# Mutations in an antibody Fv designed against jmjC domain-containing protein 8-like from Saccostrea cucullata

Target sequence (possibly a single domain): MTLHYKFQDGVDDSIFFLGASSSGVSFHKHADAWNRVIYGQKRWFLFPSTHTPPGGVYPGFTQMEWYDRIYPSLSGEDLPMECVQEAGEILYLPEGTYHGTINLGDTVAIGIQKKEASIETEKLFYK

Starting Fv: VH: QVQLQQSGAELMKPGASVKISCKATGYDEDYQFIEWVKQRPGHGLEWIGEIDLDDGYAHYNEKFKGKATFTADKSSNTAYMQLSSLTSEDSAVYYCARPDDPDNGAIIYWGQGTSVTVSS VL: DIKMTQSPSSMYASLGERVTITCKASQDLFDLVNWFQQKPGKSPKTLIYRAEKLADGVPSRFSGSGSGQDYSLTISSLEYEDMGIYYCLQEFKPPRTFGSGTKLEIK

The predicted pose of the binder on its target:
Amino acid sequence: MTLHYKFQDGVDDSIFFLGASSSGVSFHKHADAWNRVIYGQKRWFLFPSTHTPPGGVYPGFTQMEWYDRIYPSLSGEDLPMECVQEAGEILYLPEGTYHGTINLGDTVAIGIQKKEASIETEKLFYK
Amino acid sequence: QVQLQQSGAELMKPGASVKISCKATGYDEDYQFIEWVKQRPGHGLEWIGEIDLDDGYAHYNEKFKGKATFTADKSSNTAYMQLSSLTSEDSAVYYCARPDDPDNGAIIYWGQGTSVTVSS
Amino acid sequence: DIKMTQSPSSMYASLGERVTITCKASQDLFDLVNWFQQKPGKSPKTLIYRAEKLADGVPSRFSGSGSGQDYSLTISSLEYEDMGIYYCLQEFKPPRTFGSGTKLEIK
Repeated sequence: MTLHYKFQDGVDDSIFFLGASSSGVSFHKHADAWNRVIYGQKRWFLFPSTHTPPGGVYPGFTQMEWYDRIYPSLSGEDLPMECVQEAGEILYLPEGTYHGTINLGDTVAIGIQKKEASIETEKLFYK
Repeated sequence: QVQLQQSGAELMKPGASVKISCKATGYDEDYQFIEWVKQRPGHGLEWIGEIDLDDGYAHYNEKFKGKATFTADKSSNTAYMQLSSLTSEDSAVYYCARPDDPDNGAIIYWGQGTSVTVSS
Repeated sequence: DIKMTQSPSSMYASLGERVTITCKASQDLFDLVNWFQQKPGKSPKTLIYRAEKLADGVPSRFSGSGSGQDYSLTISSLEYEDMGIYYCLQEFKPPRTFGSGTKLEIK
């Protein structure tokens, strides 16, 4: 289970990520974002906005389920772009990039995402 | 609960364009995709493509590139499909549909359909 | 594109009979198959998702099974209201593709 908390810090949203080994976030996309791993490692799977991840969005498998069942069968144009983010490294995600993650070991990260307004979401994060 | 309300039937002439709307009501979470489906008598169901309501990005079945164009108005929770250069082969019932929610992922909600008839 | 071969194309069955409809995919779908029912003049209604999960409000006489490339929809005891056309759909990757449909008629 990946736990995350979102709080506002001016123009952008700050997000705290805490996850155990093999947990992660399923494929999704959003506005421009930065992710910094503080402790642990994070494995990323990326697809451009023009290429829906096979079996990764609808219906939504967990990222580990997708990695175990679907990823080994992928080839050619269906292959994701991949990287392993080390502690101290920062990853930039352009708006619309499909991405999913798997934590390698217990992992702590902080993300900054361009503000996406929702009246109810904003009320939860203002202090 | 989610309901998808489509615009009414259209009688069109060849070469014209038509725009079909699909309005979601009862929306209670951050939902992203609207699917578009074509049904002609004797030809079953065809997936035309989908649009992400959050960023407006559309993904089209290659068969419909140049024929269909998707747009969305996030403020009104309304998706649109425009069909251009109409021919008799475009005469069909067009459905919008969406998944239940991000965790479920399955297409559950269907609009009532919009009949488009192209006649000379 | 992933081809969905659905059979039979049509069938007659009696009330109370067990009915099975099949779809074979051109590749592994990893259970990412939905089943729909369409009654005359109505929009499709989702019955089964992820190969075997029953959608809310769908009678328990409907069930789905299968894996890999081979999937089935079963009606355990046919009722009059089950008449219509049934479709499978793969949701593994775009373009999403439907089976050609099975028309179910009651004797």

Numbering is sequential along each chain, and antibody residues are marked heavy or light. The target site consists mostly of loops, with helical R69, I70 and S73 alongside. Initially, heavy D52 and D55 form salt bridges with target K29, light D31 with target R69, and light K93 with target D78. Light F30, L32 and F92 cover a largely nonpolar patch that includes target P54, G55, P59, F61 and I70. All structures and binding outcomes here are computed, with no measurements behind them.

Trial 1. The heavy chain receives Y to Q at position 57 and D to E at position 101. Predicted affinity is higher, and this design becomes the parent, the best so far. Heavy Y57 in CDR-H2 lies against target S49 and T50, whereas glutamine only grazes target K29 and S49. Heavy position 101 makes no lasting contact in either form. Elsewhere, heavy F33 meets target K29, heavy H59 hydrogen-bonds to the target S49 backbone, and light E91 reaches target P59. Removing the ring may let neighbours settle, although neither mutation is tested alone.

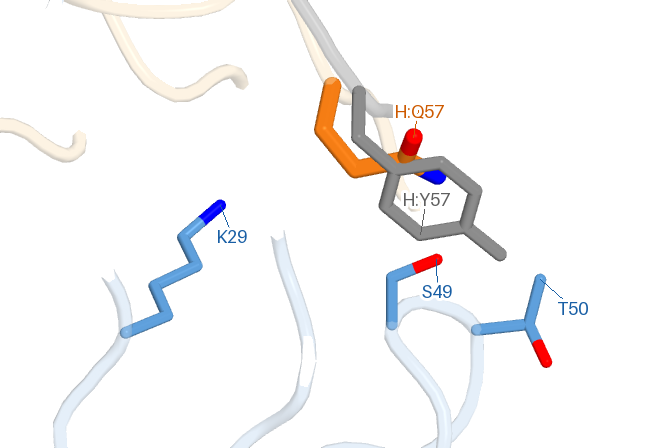
Heavy Y to Q at position 57, with the old side chain gray, the new one orange, and target K29, S49 and T50 blue. Throughout, dashed lines are the polar contacts of just the one model drawn; the description keeps to bonds found in a majority of the models.

Trial 2. Heavy D to S at position 55 accompanies light F to W at position 30. The variant is expected to be a much weaker binder than the parent. No reliable pose emerges. Serine cannot keep the salt bridge to target K29, and tryptophan may crowd target R69, I70 and S73, where the phenylalanine rests.

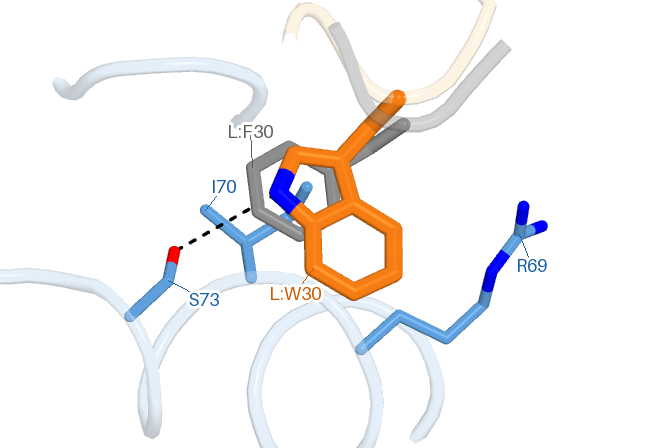
Light F to W at position 30, with target R69, I70 and S73.

Trial 3. With heavy F to Q at position 33 and light K to D at position 93, predicted affinity is far lower. The complex cannot be modelled confidently. In the parent, heavy F33 leans on target K29, while light K93 touches target P54 and pairs with target D78. Aspartate would plausibly repel that acid, and losing the ring may add to the cost.

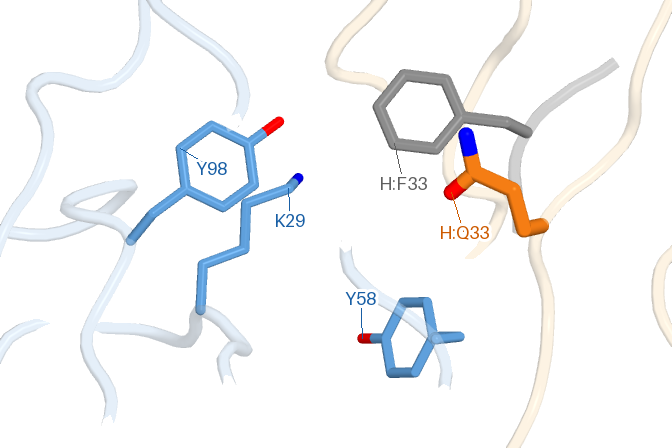
Heavy F to Q at position 33, with target K29, Y58 and Y98.

Trial 4. The light chain takes F to G at position 30 and F to L at position 92. Predicted affinity is about the same, and the parent stays. Light G30 replaces ring packing with a backbone hydrogen bond to target R69. Light L92 keeps contact with target P54 and I70 and the backbone hydrogen bond to target G55. The pose shifts, adding light-chain contacts and shedding heavy-chain ones, which may offset each other.

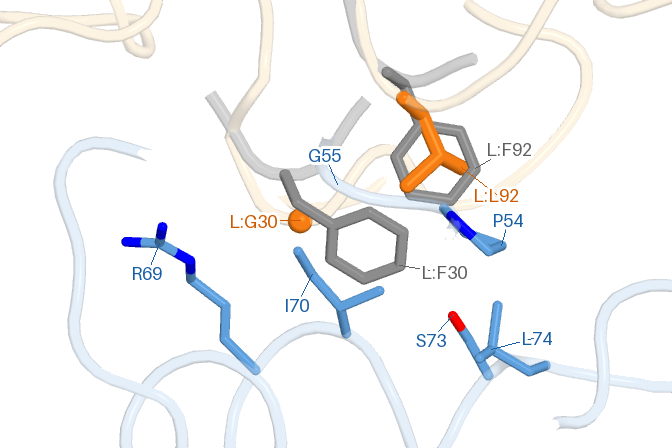
Light F to G at position 30 and F to L at position 92, with target P54, G55, R69 and I70.

Trial 5. Heavy H to R at position 59 is paired with light R to F at position 96. A weaker binder is expected. The hydrogen bond from heavy position 59 moves from the backbone of target S49 to that of T50. Light F96 still lies against target Y58 but cannot donate the arginine's hydrogen bond to its backbone. Either change could be responsible.

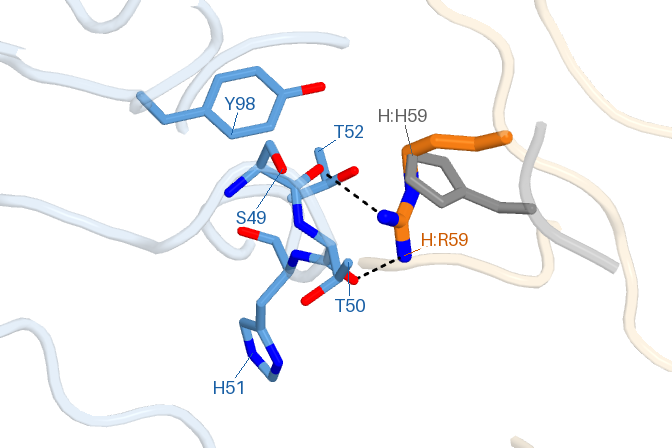
Heavy H to R at position 59, with target S49, T50 and T52.

Trial 6. The mutations are heavy D to N at position 52 and light F to H at position 92. Predicted affinity is much lower, and the Fv has no dependable placement. Asparagine lacks the charge that pairs with target K29, while the more polar histidine may suit target P54 and I70 poorly.

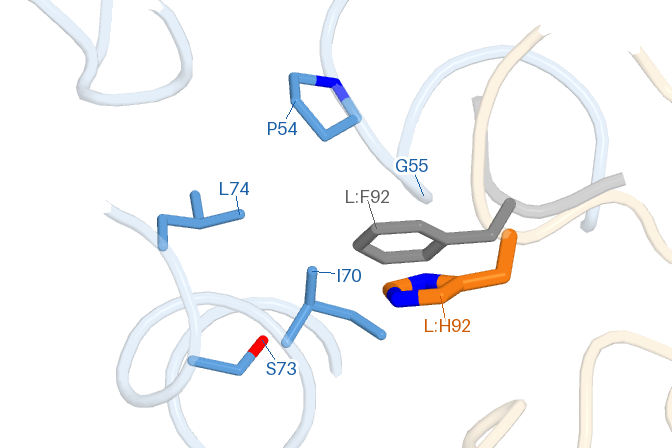
Light F to H at position 92, with target P54, G55 and I70.

Trial 7. Heavy Y to Q at position 31 joins light D to E at position 31. This design is expected to be a stronger binder and becomes the parent. Heavy Q31 in CDR-H1 stays against target Y58 and adds a hydrogen bond to it. Light E31 in CDR-L1 preserves the salt bridge to target R69 with a longer side chain. The new bond or the extra reach may outweigh two losses: light E91 leaves target P59, and light R96 no longer bonds to the target Y58 backbone.

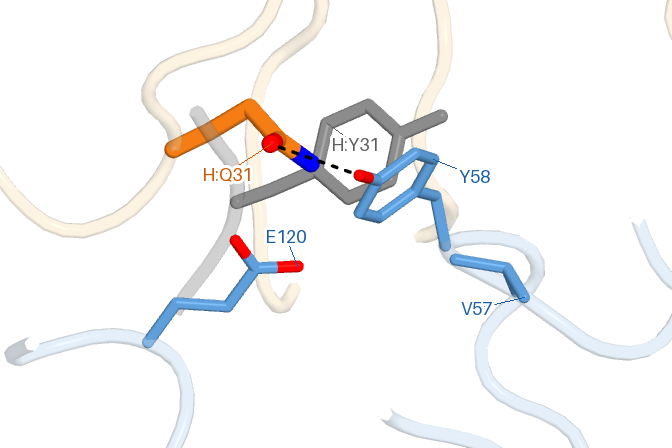
Heavy Y to Q at position 31, with target V57, Y58 and E120.

Trial 8. Light F to E at position 30 and light K to V at position 93 give far lower predicted affinity. No trustworthy pose is found. Glutamate puts a charge where the ring covers target R69 and I70, and valine cannot form the salt bridge to target D78. As in trial 3, losing that bridge is a plausible but unisolated cause.

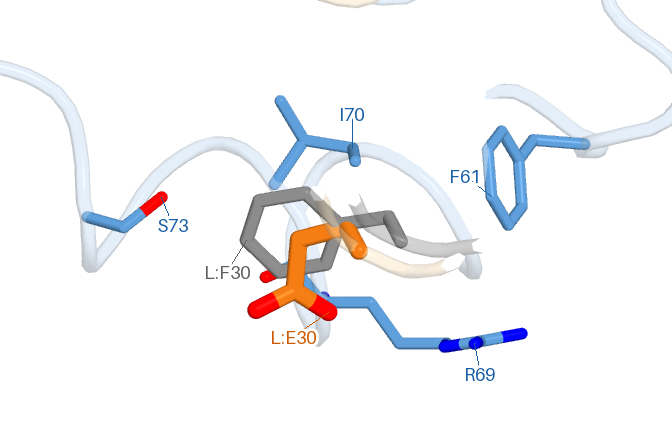
Light F to E at position 30, with target F61, R69, I70 and S73.

Trial 9. In CDR-H3, heavy P to Y at position 102 comes with heavy N to M at position 104. Predicted affinity is essentially unchanged, so neither is kept. Heavy position 102 has no stable target contact before or after. Methionine settles against target G60, where asparagine only brushes target Y58, P59 and G60, apparently to little benefit.

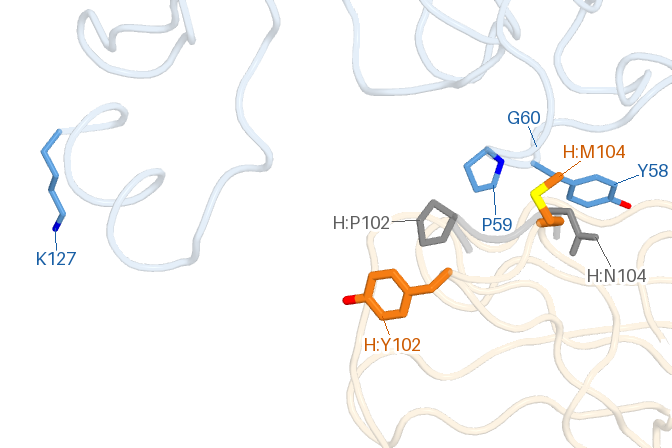
Heavy P to Y at position 102 and N to M at position 104, with target Y58, P59 and G60.

Trial 10. The light chain receives R to Y at position 50 and F to L at position 92. The variant is expected to bind about as well as the parent, which is retained. In CDR-L2, light Y50 turns glancing contacts into packing and a hydrogen bond with the target G60 backbone. Light L92 keeps the bond to target G55 and contact with I70. These gains may be cancelled as light positions 92 and 93 lose target P54 and light L32 loses target F61.

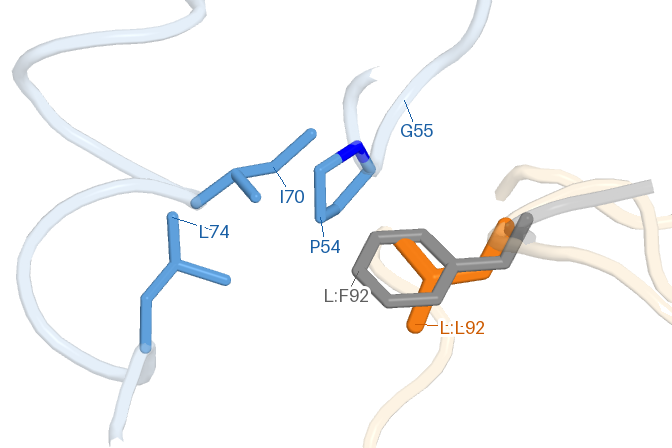
Light F to L at position 92, with target P54, G55, I70 and L74.

Trial 11. Heavy Q to Y at position 31, a reversion, accompanies light P to N at position 94. Predicted affinity is higher, and both pass into the new parent. Heavy Y31 now rests on target H30 instead of Y58, and heavy Q57 loses contact with target K29. Light N94 hydrogen-bonds to target T52, which proline merely lies against. An amide plausibly suits this threonine, although the repositioned tyrosine may also contribute.

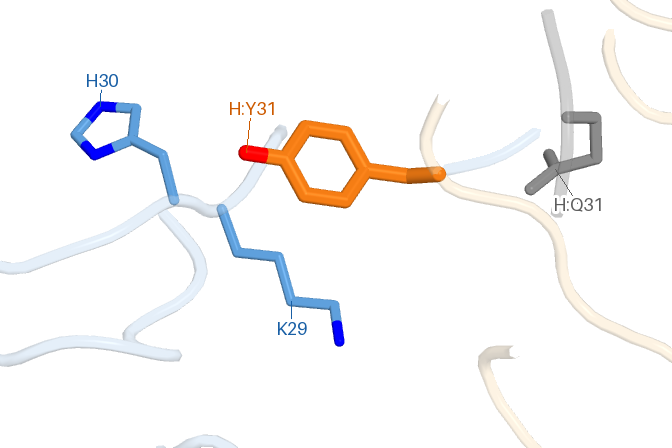
Heavy Q to Y at position 31, with target K29 and H30 and the old binder superimposed on the new pose.

Trial 12. Heavy Q to N at position 32 and light R to Y at position 96 leave predicted affinity about level, and the parent stands. Heavy position 32 has no persistent contact either way, and light position 96 loses an already marginal touch on target Y58. Heavy Y31 gains target V57 and Y58, and heavy H59 bonds to target T52, without evident net benefit.

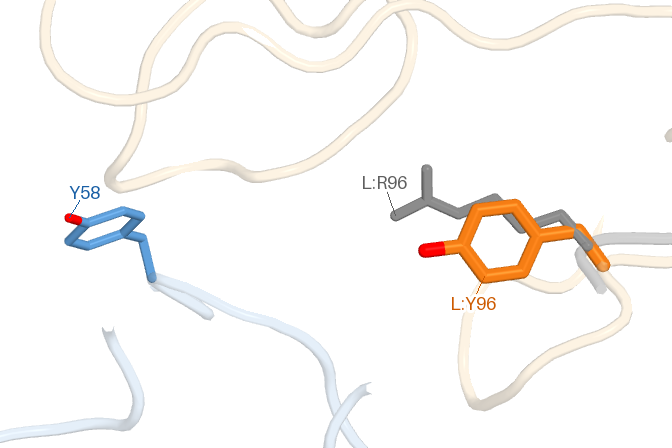
Light R to Y at position 96, with target Y58.

Trial 13. Heavy Y to F at position 31 is combined with light F to G at position 92. A far weaker binder is expected, with no convincing pose. The heavy mutation removes only a hydroxyl from the ring beside target H30. Glycine removes the whole side chain covering target P54, G55 and I70 and may loosen CDR-L3, making it the likelier cause.

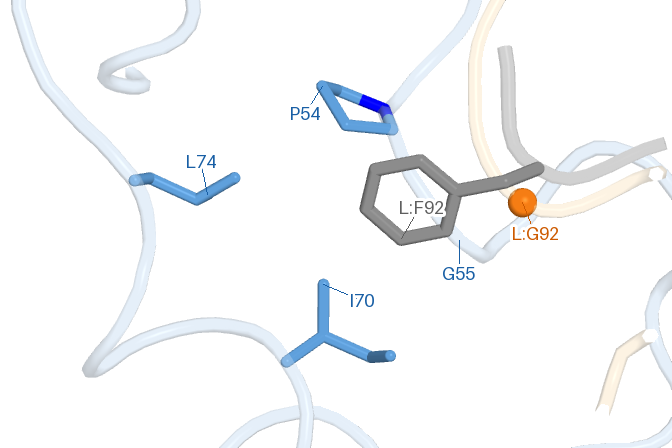
Light F to G at position 92, with target P54, G55, I70 and L74.

Trial 14. The light chain takes F to S at position 30 and R to V at position 50. Predicted affinity is much lower. Light S30 still touches target I70 and hydrogen-bonds to target S73 and the R69 backbone. Light V50 skims target R69, whereas arginine skims target G60 and F61. Light F92 trades packing on target G55 for L74, and heavy H59 trades target T50 for a bond to T52. These contacts do not readily explain so large a drop.

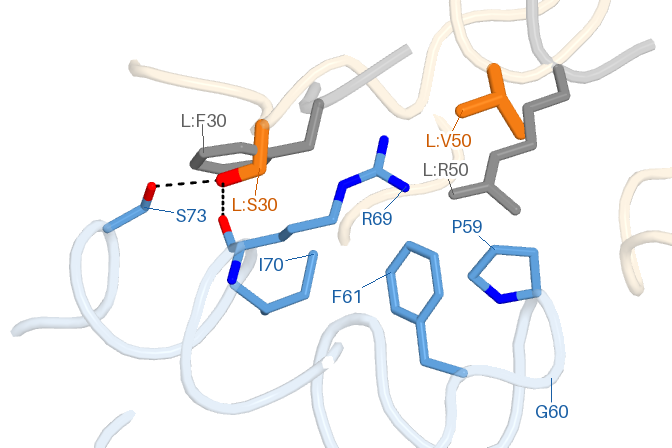
Light F to S at position 30 and R to V at position 50, with target G60, F61, R69, I70 and S73.

The best design comes from trial 11 and is expected to be a far stronger binder than the start. It carries heavy Q57 and E101 and light E31 and N94.

Final Fv: VH: QVQLQQSGAELMKPGASVKISCKATGYDEDYQFIEWVKQRPGHGLEWIGEIDLDDGQAHYNEKFKGKATFTADKSSNTAYMQLSSLTSEDSAVYYCARPDEPDNGAIIYWGQGTSVTVSS VL: DIKMTQSPSSMYASLGERVTITCKASQDLFELVNWFQQKPGKSPKTLIYRAEKLADGVPSRFSGSGSGQDYSLTISSLEYEDMGIYYCLQEFKNPRTFGSGTKLEIK

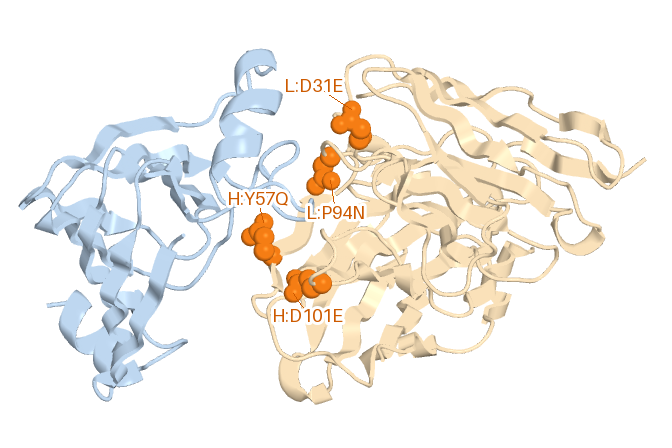
The final complex, with the target pale blue, the binder pale orange, and side chains differing from the start as orange spheres.

The predictions favor a nonpolar centre flanked by complementary charges, although paired mutations leave individual contributions uncertain. Light F30, L32 and F92 cover the patch around target P54, F61 and I70, while heavy F33 and P99 rest on target K29 and Y58, respectively. Light position 92 appears to need a sizeable hydrophobic residue, phenylalanine or leucine, with its backbone bonded to target G55. The favored charges are acids at heavy 52 and 55 for target K29, an acid at light 31 for target R69, and lysine at light 93 for target D78. Polar side chains at heavy 57, heavy 59 and light 94 suit the target loop from S49 to T52. The predictions argue against breaking the salt bridges or placing glycine or histidine at light 92. Replacing light F30 is also risky: only glycine is tolerated, alongside light L92 and in a shifted pose.